How does a small helical protein grip a surface where oily side chains sit among charges and exposed backbone groups? That is the problem posed by this site on bacterial 3-oxoacyl-[acyl-carrier protein] reductase, faced here by a 72-residue minibinder.

Target: MKLRDKVAVVTGGNSGIGLSIAEELKKEGAKIAIMGRNEKTLDEAASKLGSGTVIHQGDVTKFDDLDALYAKVDDKLGKIDTLVVNAGGLTAAPFDQVDEAIFDSMSDLNFKGAFFTIQKALPFLNDGASIILISSIAQSLGFPGMSVYGATKAAVRSLSRTLSAELAGRKIRVNTISPGPVETPIYGRIGVPEDQIDGMKDQFREKPLMKRFGEAREIGTVAVFLASSDSSFIVGEEIVVDGGIVNI

Starting binder: RRRFKAAEGLTPEEYEENAFFVKFFVQEALETEFEDDAALYKSVGVVVRLMLGENLSEEQLKALARAVAASS

Modelled complex:
Amino acid sequence: MKLRDKVAVVTGGNSGIGLSIAEELKKEGAKIAIMGRNEKTLDEAASKLGSGTVIHQGDVTKFDDLDALYAKVDDKLGKIDTLVVNAGGLTAAPFDQVDEAIFDSMSDLNFKGAFFTIQKALPFLNDGASIILISSIAQSLGFPGMSVYGATKAAVRSLSRTLSAELAGRKIRVNTISPGPVETPIYGRIGVPEDQIDGMKDQFREKPLMKRFGEAREIGTVAVFLASSDSSFIVGEEIVVDGGIVNI
Amino acid sequence: RRRFKAAEGLTPEEYEENAFFVKFFVQEALETEFEDDAALYKSVGVVVRLMLGENLSEEQLKALARAVAASS
Repeated sequence: MKLRDKVAVVTGGNSGIGLSIAEELKKEGAKIAIMGRNEKTLDEAASKLGSGTVIHQGDVTKFDDLDALYAKVDDKLGKIDTLVVNAGGLTAAPFDQVDEAIFDSMSDLNFKGAFFTIQKALPFLNDGASIILISSIAQSLGFPGMSVYGATKAAVRSLSRTLSAELAGRKIRVNTISPGPVETPIYGRIGVPEDQIDGMKDQFREKPLMKRFGEAREIGTVAVFLASSDSSFIVGEEIVVDGGIVNI
Repeated sequence: RRRFKAAEGLTPEEYEENAFFVKFFVQEALETEFEDDAALYKSVGVVVRLMLGENLSEEQLKALARAVAASS
């Protein structure tokens, strides 16, 4: 077990990529805390992650919720060895239709929320901790409708460089994972009447020989690597996990 | 490096490639906390319109979102 007795905190850990990261960290012996807004998916995730999992219902854009998270983690699990900064979201808009509300909501969630998740964690991090920021291939590829989203993900990527330089004295490493398309379980959001959607599913099938969606686990194993001492010489870096989309 | 074209004059291959990325971003939108479901479907509608040139009704956008959720 690469992470035996380590404490890991995953924001947005109740669904999607965040849950898969939490699951892979748990498999390696980490004690897990997750934060998310949705109570049902938090309860479901806690069941999957097993006994001893700390859950915290809260919003990373609200400072009191972040403060409460870290106080709870410190009380129940101790100081943090791995912080996965994954909470985020996407609101798409044509560039000329981005209003202040869309701009602020995406900036607050994806950038400001990530920023203060890390800053408020600092008194609770062990020296030698690993901070992992979850970006996206949208930080390096131009997609229509993604102006704010892509910019916030590029800001997150940039933050890992600066924070690595500033936290080096504590031997804290800050790296970024930029996922491409992966299959994720979508808990509690949508019920599926299968018979009514089959024709539309065919429209979005992947080419079986050229490209596939990754598995969420394929992101989670990279997070384990970056959390462990196996990556001790990787600092301020971006690992693109996308099946080659960006680079080939 | 790869570059994505807005939905205008897409070849069948370009349309298929853009549709692959529509699924990617629809999944991201489905993980996002919106004020209400109408805001969610508005965001999904933007992705489909800009990347595929398709103007879907809200009912069609709900069906698309369900199809993407079911394909995971």

Every structure and effect on binding below comes from computation, not experiment. Each trial makes substitutions in the current lead, the best binder so far.

Q: Does E17P/A65D bind less or more avidly than the starting design?

A: Far less avidly, the prediction says. Glu17 in helix 1 originally pairs with target Lys211, and Ala65 in helix 3 grazes target Ile190. The variant cannot be placed reliably, so its contacts are unknown. Proline may disrupt the helix.

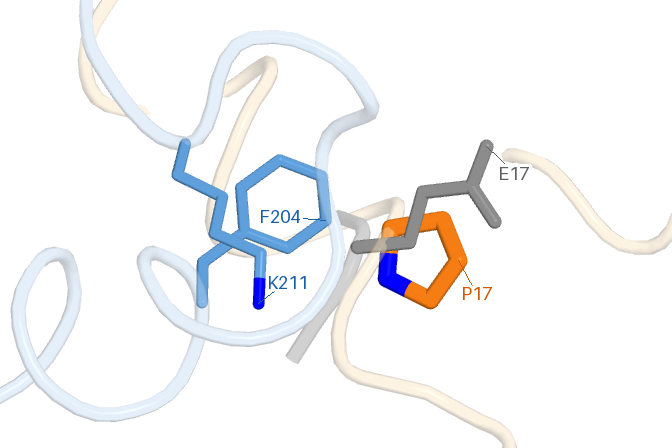
E17P near target Phe204 and Lys211, with the old side chain gray, the new one orange and target residues blue. Dashes in these pictures mark polar contacts in a single prediction; the discussion ignores those that don't recur across predictions.

Q: Would F24W/M51F be preferred over the starting design?

A: Yes, it is predicted to bind better and becomes the current lead. In helix 1, Trp24 keeps phenylalanine's contacts with target Ile137, Gly180 and Pro181, adding Phe143 and Phe213. In helix 2, Phe51 rests against target Phe143 and Pro144, where methionine only brushed Phe143. Broader rings plausibly cover this nonpolar patch better, though neither earns the credit alone.

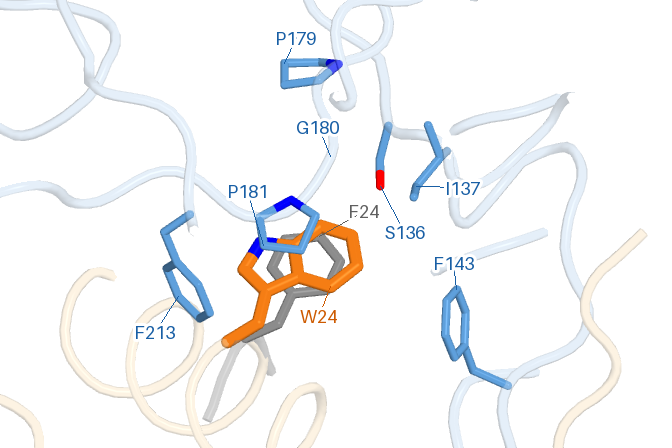
F24W among target Ile137, Phe143, Pro181 and Phe213.

Q: How does V46T/A70S compare with the current lead?

A: Its predicted affinity is a close match, so the lead stays. Threonine, shaped much like valine, preserves helix 2's contacts with target Ala92, Ala93 and Pro94. Position 70 in helix 3 finds no lasting partner either way.

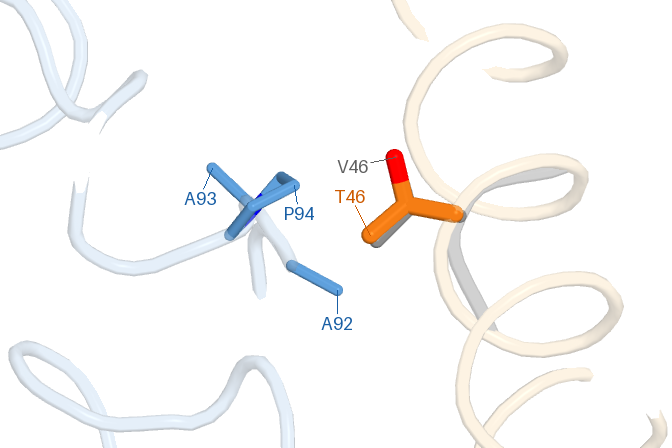
V46T beside target Ala92, Ala93 and Pro94.

Q: Does V46T/A67L bind less or more avidly?

A: About equally in the model, and it is not kept. Thr46 again mimics valine. In helix 3, Ala67 touches only target Lys201, while leucine also reaches Ile197, Phe204 and Arg205. The wider contact brings no evident benefit.

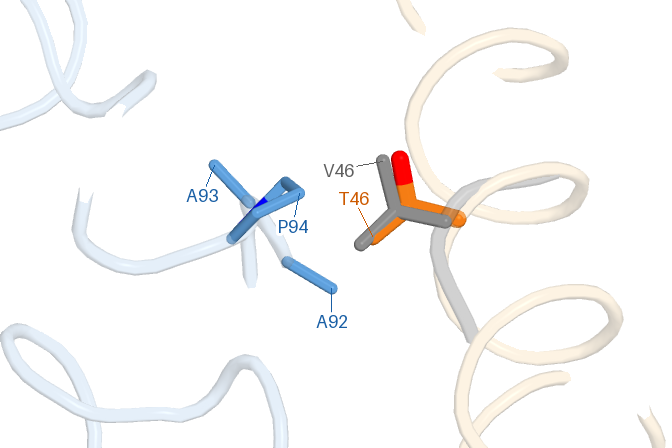
V46T against target Ala92, Ala93 and Pro94.

Q: Would F20R/F51E be preferred for engaging the target?

A: No, the current lead is predicted to bind far better. Phe20 in helix 1 lies against target Pro181, Pro208, Lys211, Arg212 and Phe213, of which arginine retains only Phe213. Glu51 keeps target Pro144 but loses Phe143. Charges probably suit these ring-lined surfaces poorly, and arginine may also be repelled by its basic neighbours.

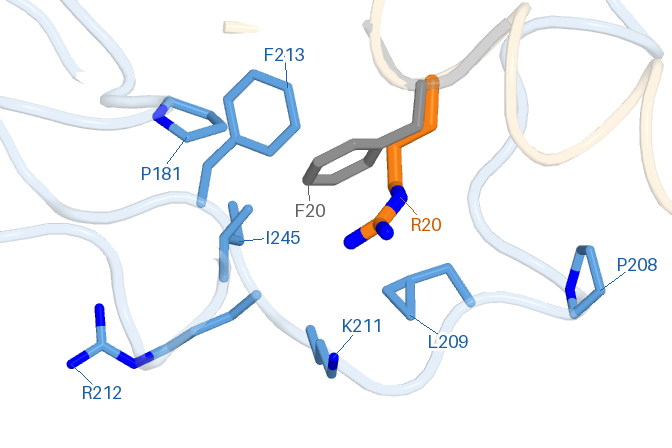
F20R near target Pro181, Lys211, Arg212 and Phe213.

Q: How does F51L/A67I compare in affinity?

A: It falls far short of the current lead in the prediction. Leu51 holds target Pro144 but loses Phe143, which also slips from binder Phe25. Ile67 adds target Phe204 and Arg205 to alanine's Lys201 contact. Lost aromatic packing may be responsible, or beta-branched isoleucine may sit awkwardly in helix 3.

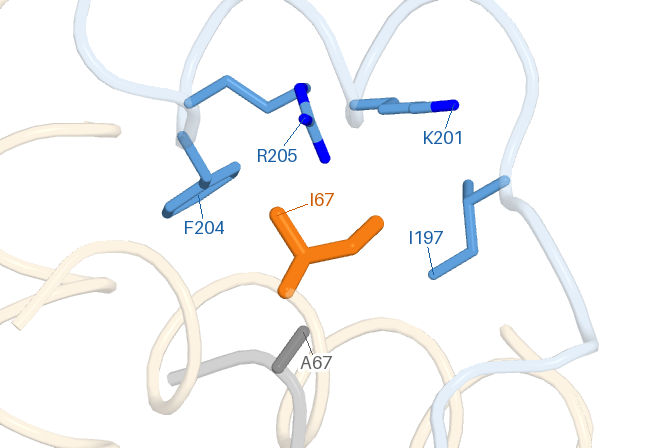
A67I beside target Ile197, Lys201, Phe204 and Arg205.

Q: Does W24S/A70E bind less or more avidly?

A: Less avidly, as modelled. Little Ser24 keeps target Pro181 and Phe213 but gives up Ile137, Phe143 and Gly180. Previously idle position 70 gains a salt bridge to target Lys201, and polar contacts appear elsewhere, but these apparently cannot replace tryptophan's broad face.

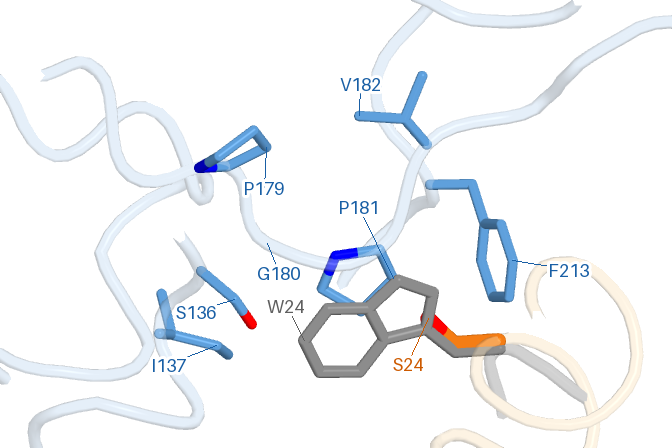
W24S among target Ile137, Gly180, Pro181 and Phe213.

Q: Would E17L/A29L be preferred over the current lead?

A: Yes, predicted binding improves, and both helix 1 substitutions are carried forward. Leu29 settles against target Leu90, which alanine hardly reached. Leu17 surrenders glutamate's salt bridge to target Lys211 and finds no steady replacement. The added hydrophobic contact is a plausible cause, although leucine at either position could also stabilize the helix.

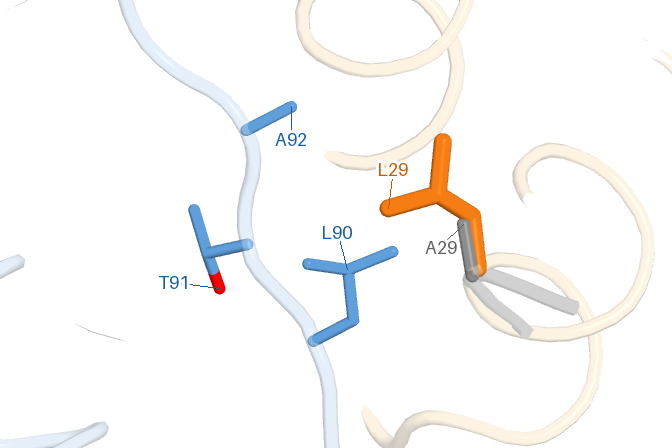
A29L beside target Leu90, Thr91 and Ala92.

Q: How does K23R/R66F compare with this new lead?

A: Computed affinity is about the same, so the lead stands. In helix 1, Arg23 keeps lysine's salt bridge to target Glu183 and its contact with Phe213, adding Phe204. In helix 3, Phe66 retains arginine's contact with target Ile190 and adds Val192. Both seem largely to repeat their predecessors' work.

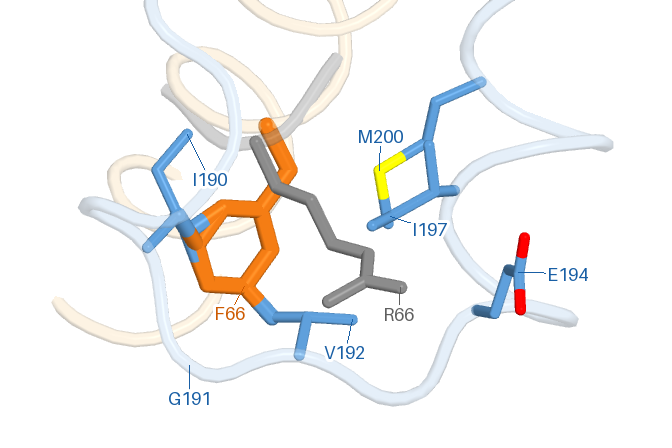
R66F near target Ile190, Val192 and Ile197.

Q: Does A6G/R66F bind less or more avidly?

A: About equally, by prediction, and neither substitution is kept. Binder loop position 6 has no stable target contact before or after. Phe66 keeps target Ile190 and this time adds Ile197, suggesting that the ring lacks a single preferred seat.

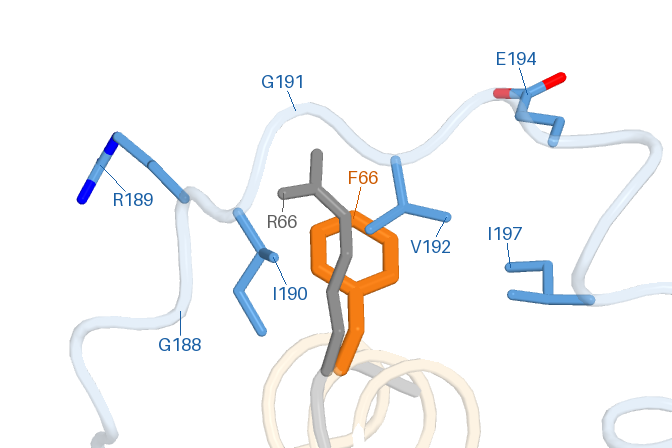
R66F with target Ile190, Val192 and Ile197.

Q: Would E33L/F51S be preferred for engaging the target?

A: No, the current lead is expected to bind better. In the binder's loop, Leu33 still touches target Arg37 but cannot form glutamate's salt bridge. Ser51 abandons the ring's contacts with target Phe143, Pro144 and Met146. Either loss could explain the decline.

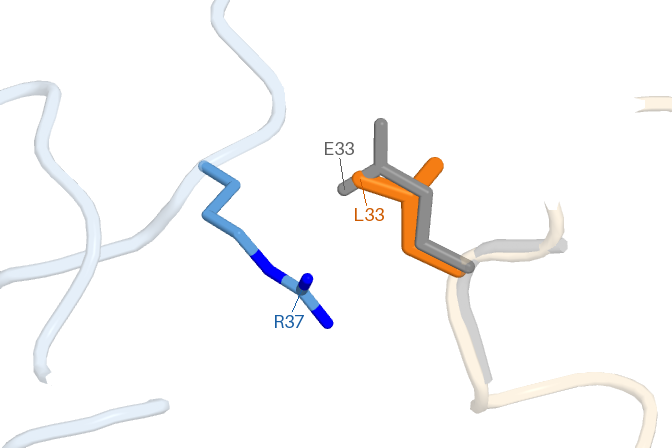
E33L beside target Arg37.

Q: How does Q27N/E28N compare in affinity?

A: It falls short of the current lead in the model. Both helix 1 side chains become shorter. Gln27 hydrogen-bonds to the backbone of target Val182, whereas asparagine merely skims Ile186 and Phe213. Position 28 stays against target Leu90. Lost reach is a likely reason, though removing Glu28's charge may contribute.

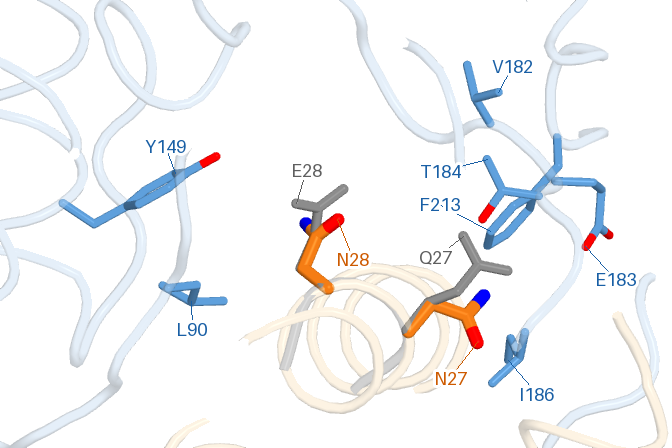
Q27N/E28N near target Leu90, Tyr149, Val182 and Ile186.

Q: Does R49Y/R66F bind less or more avidly?

A: About equally, as computed, leaving the lead unchanged. Arg49 in helix 2 only grazes target Pro94, and Arg66 touches target Ile190. Neither aromatic replacement makes steady contact here, so these positions appear to contribute little.

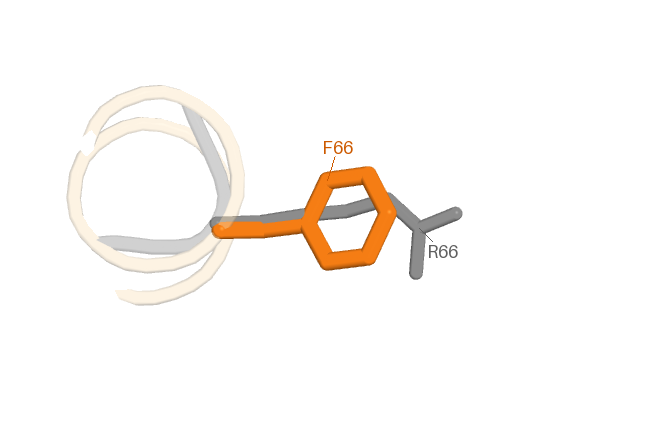
R66F, with the old binder overlaid on the new pose and no target residue near enough to draw.

Q: Would L30P/L40N be preferred over the current lead?

A: No, predicted binding is far worse. Leu30 in helix 1 nestles against target Ile186 and Ile190, while proline just brushes Leu90. Asn40 in helix 2 loses leucine's faint touch on target Arg189. Binder Gln27, Glu28 and Thr32 also lose contacts, consistent with proline distorting the helix, although Asn40 could unsettle the fold too.

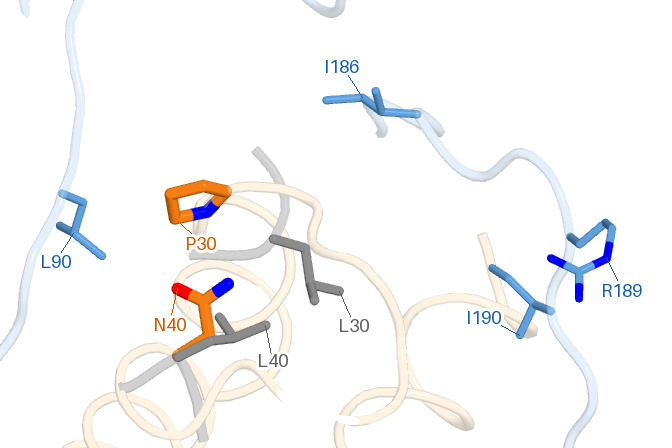
L30P/L40N near target Leu90, Ile186, Arg189 and Ile190.

Q: How does K23R/R49Y compare with the current lead?

A: It matches closely in predicted affinity and is not adopted. Arg23 again preserves the contacts with target Glu183 and Phe213 and adds Phe204, while Tyr49 loses arginine's glancing contact with target Pro94. Either positive side chain seems to serve at position 23.

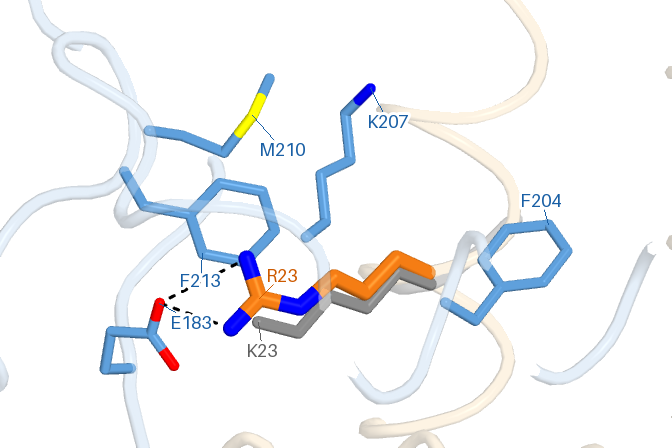
K23R beside target Glu183, Phe204 and Phe213.

The best design overall, with a confidently predicted interface, carries E17L/F24W/A29L/M51F: RRRFKAAEGLTPEEYELNAFFVKWFVQELLETEFEDDAALYKSVGVVVRLFLGENLSEEQLKALARAVAASS

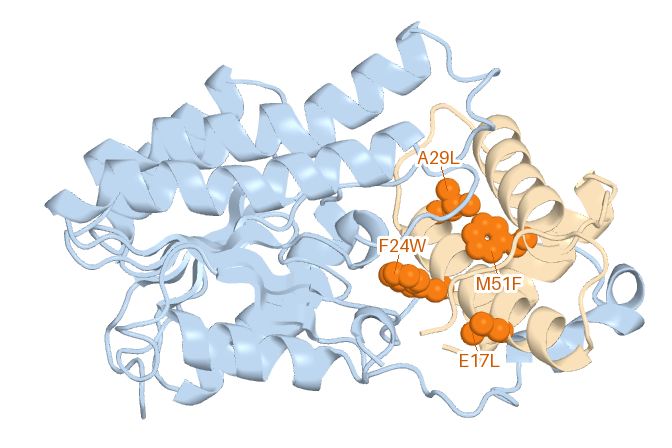
The final complex, with the target pale blue, the binder pale orange and the side chains of E17L/F24W/A29L/M51F as orange spheres.

The predictions favor a binder with an aromatic centre: Phe20 against target Pro181 and Phe213, Trp24 spanning target Ile137, Phe143 and Phe213, and Phe51 on target Phe143 and Pro144. Beside it, they favor leucines at binder positions 29 and 30, covering target Leu90, Ile186 and Ile190. Because substitutions come in pairs, each individual preference is an inference.

The favored polar side chains have the reach or charge for a particular partner: Gln27 for the backbone of target Val182, lysine or arginine at 23 for target Glu183, and Glu33 for target Arg37. Changes at binder positions 46, 49 and 66 offer little. The predictions argue against proline in helix 1, against small or charged replacements for the central rings, and against assuming that an extra contact means tighter binding.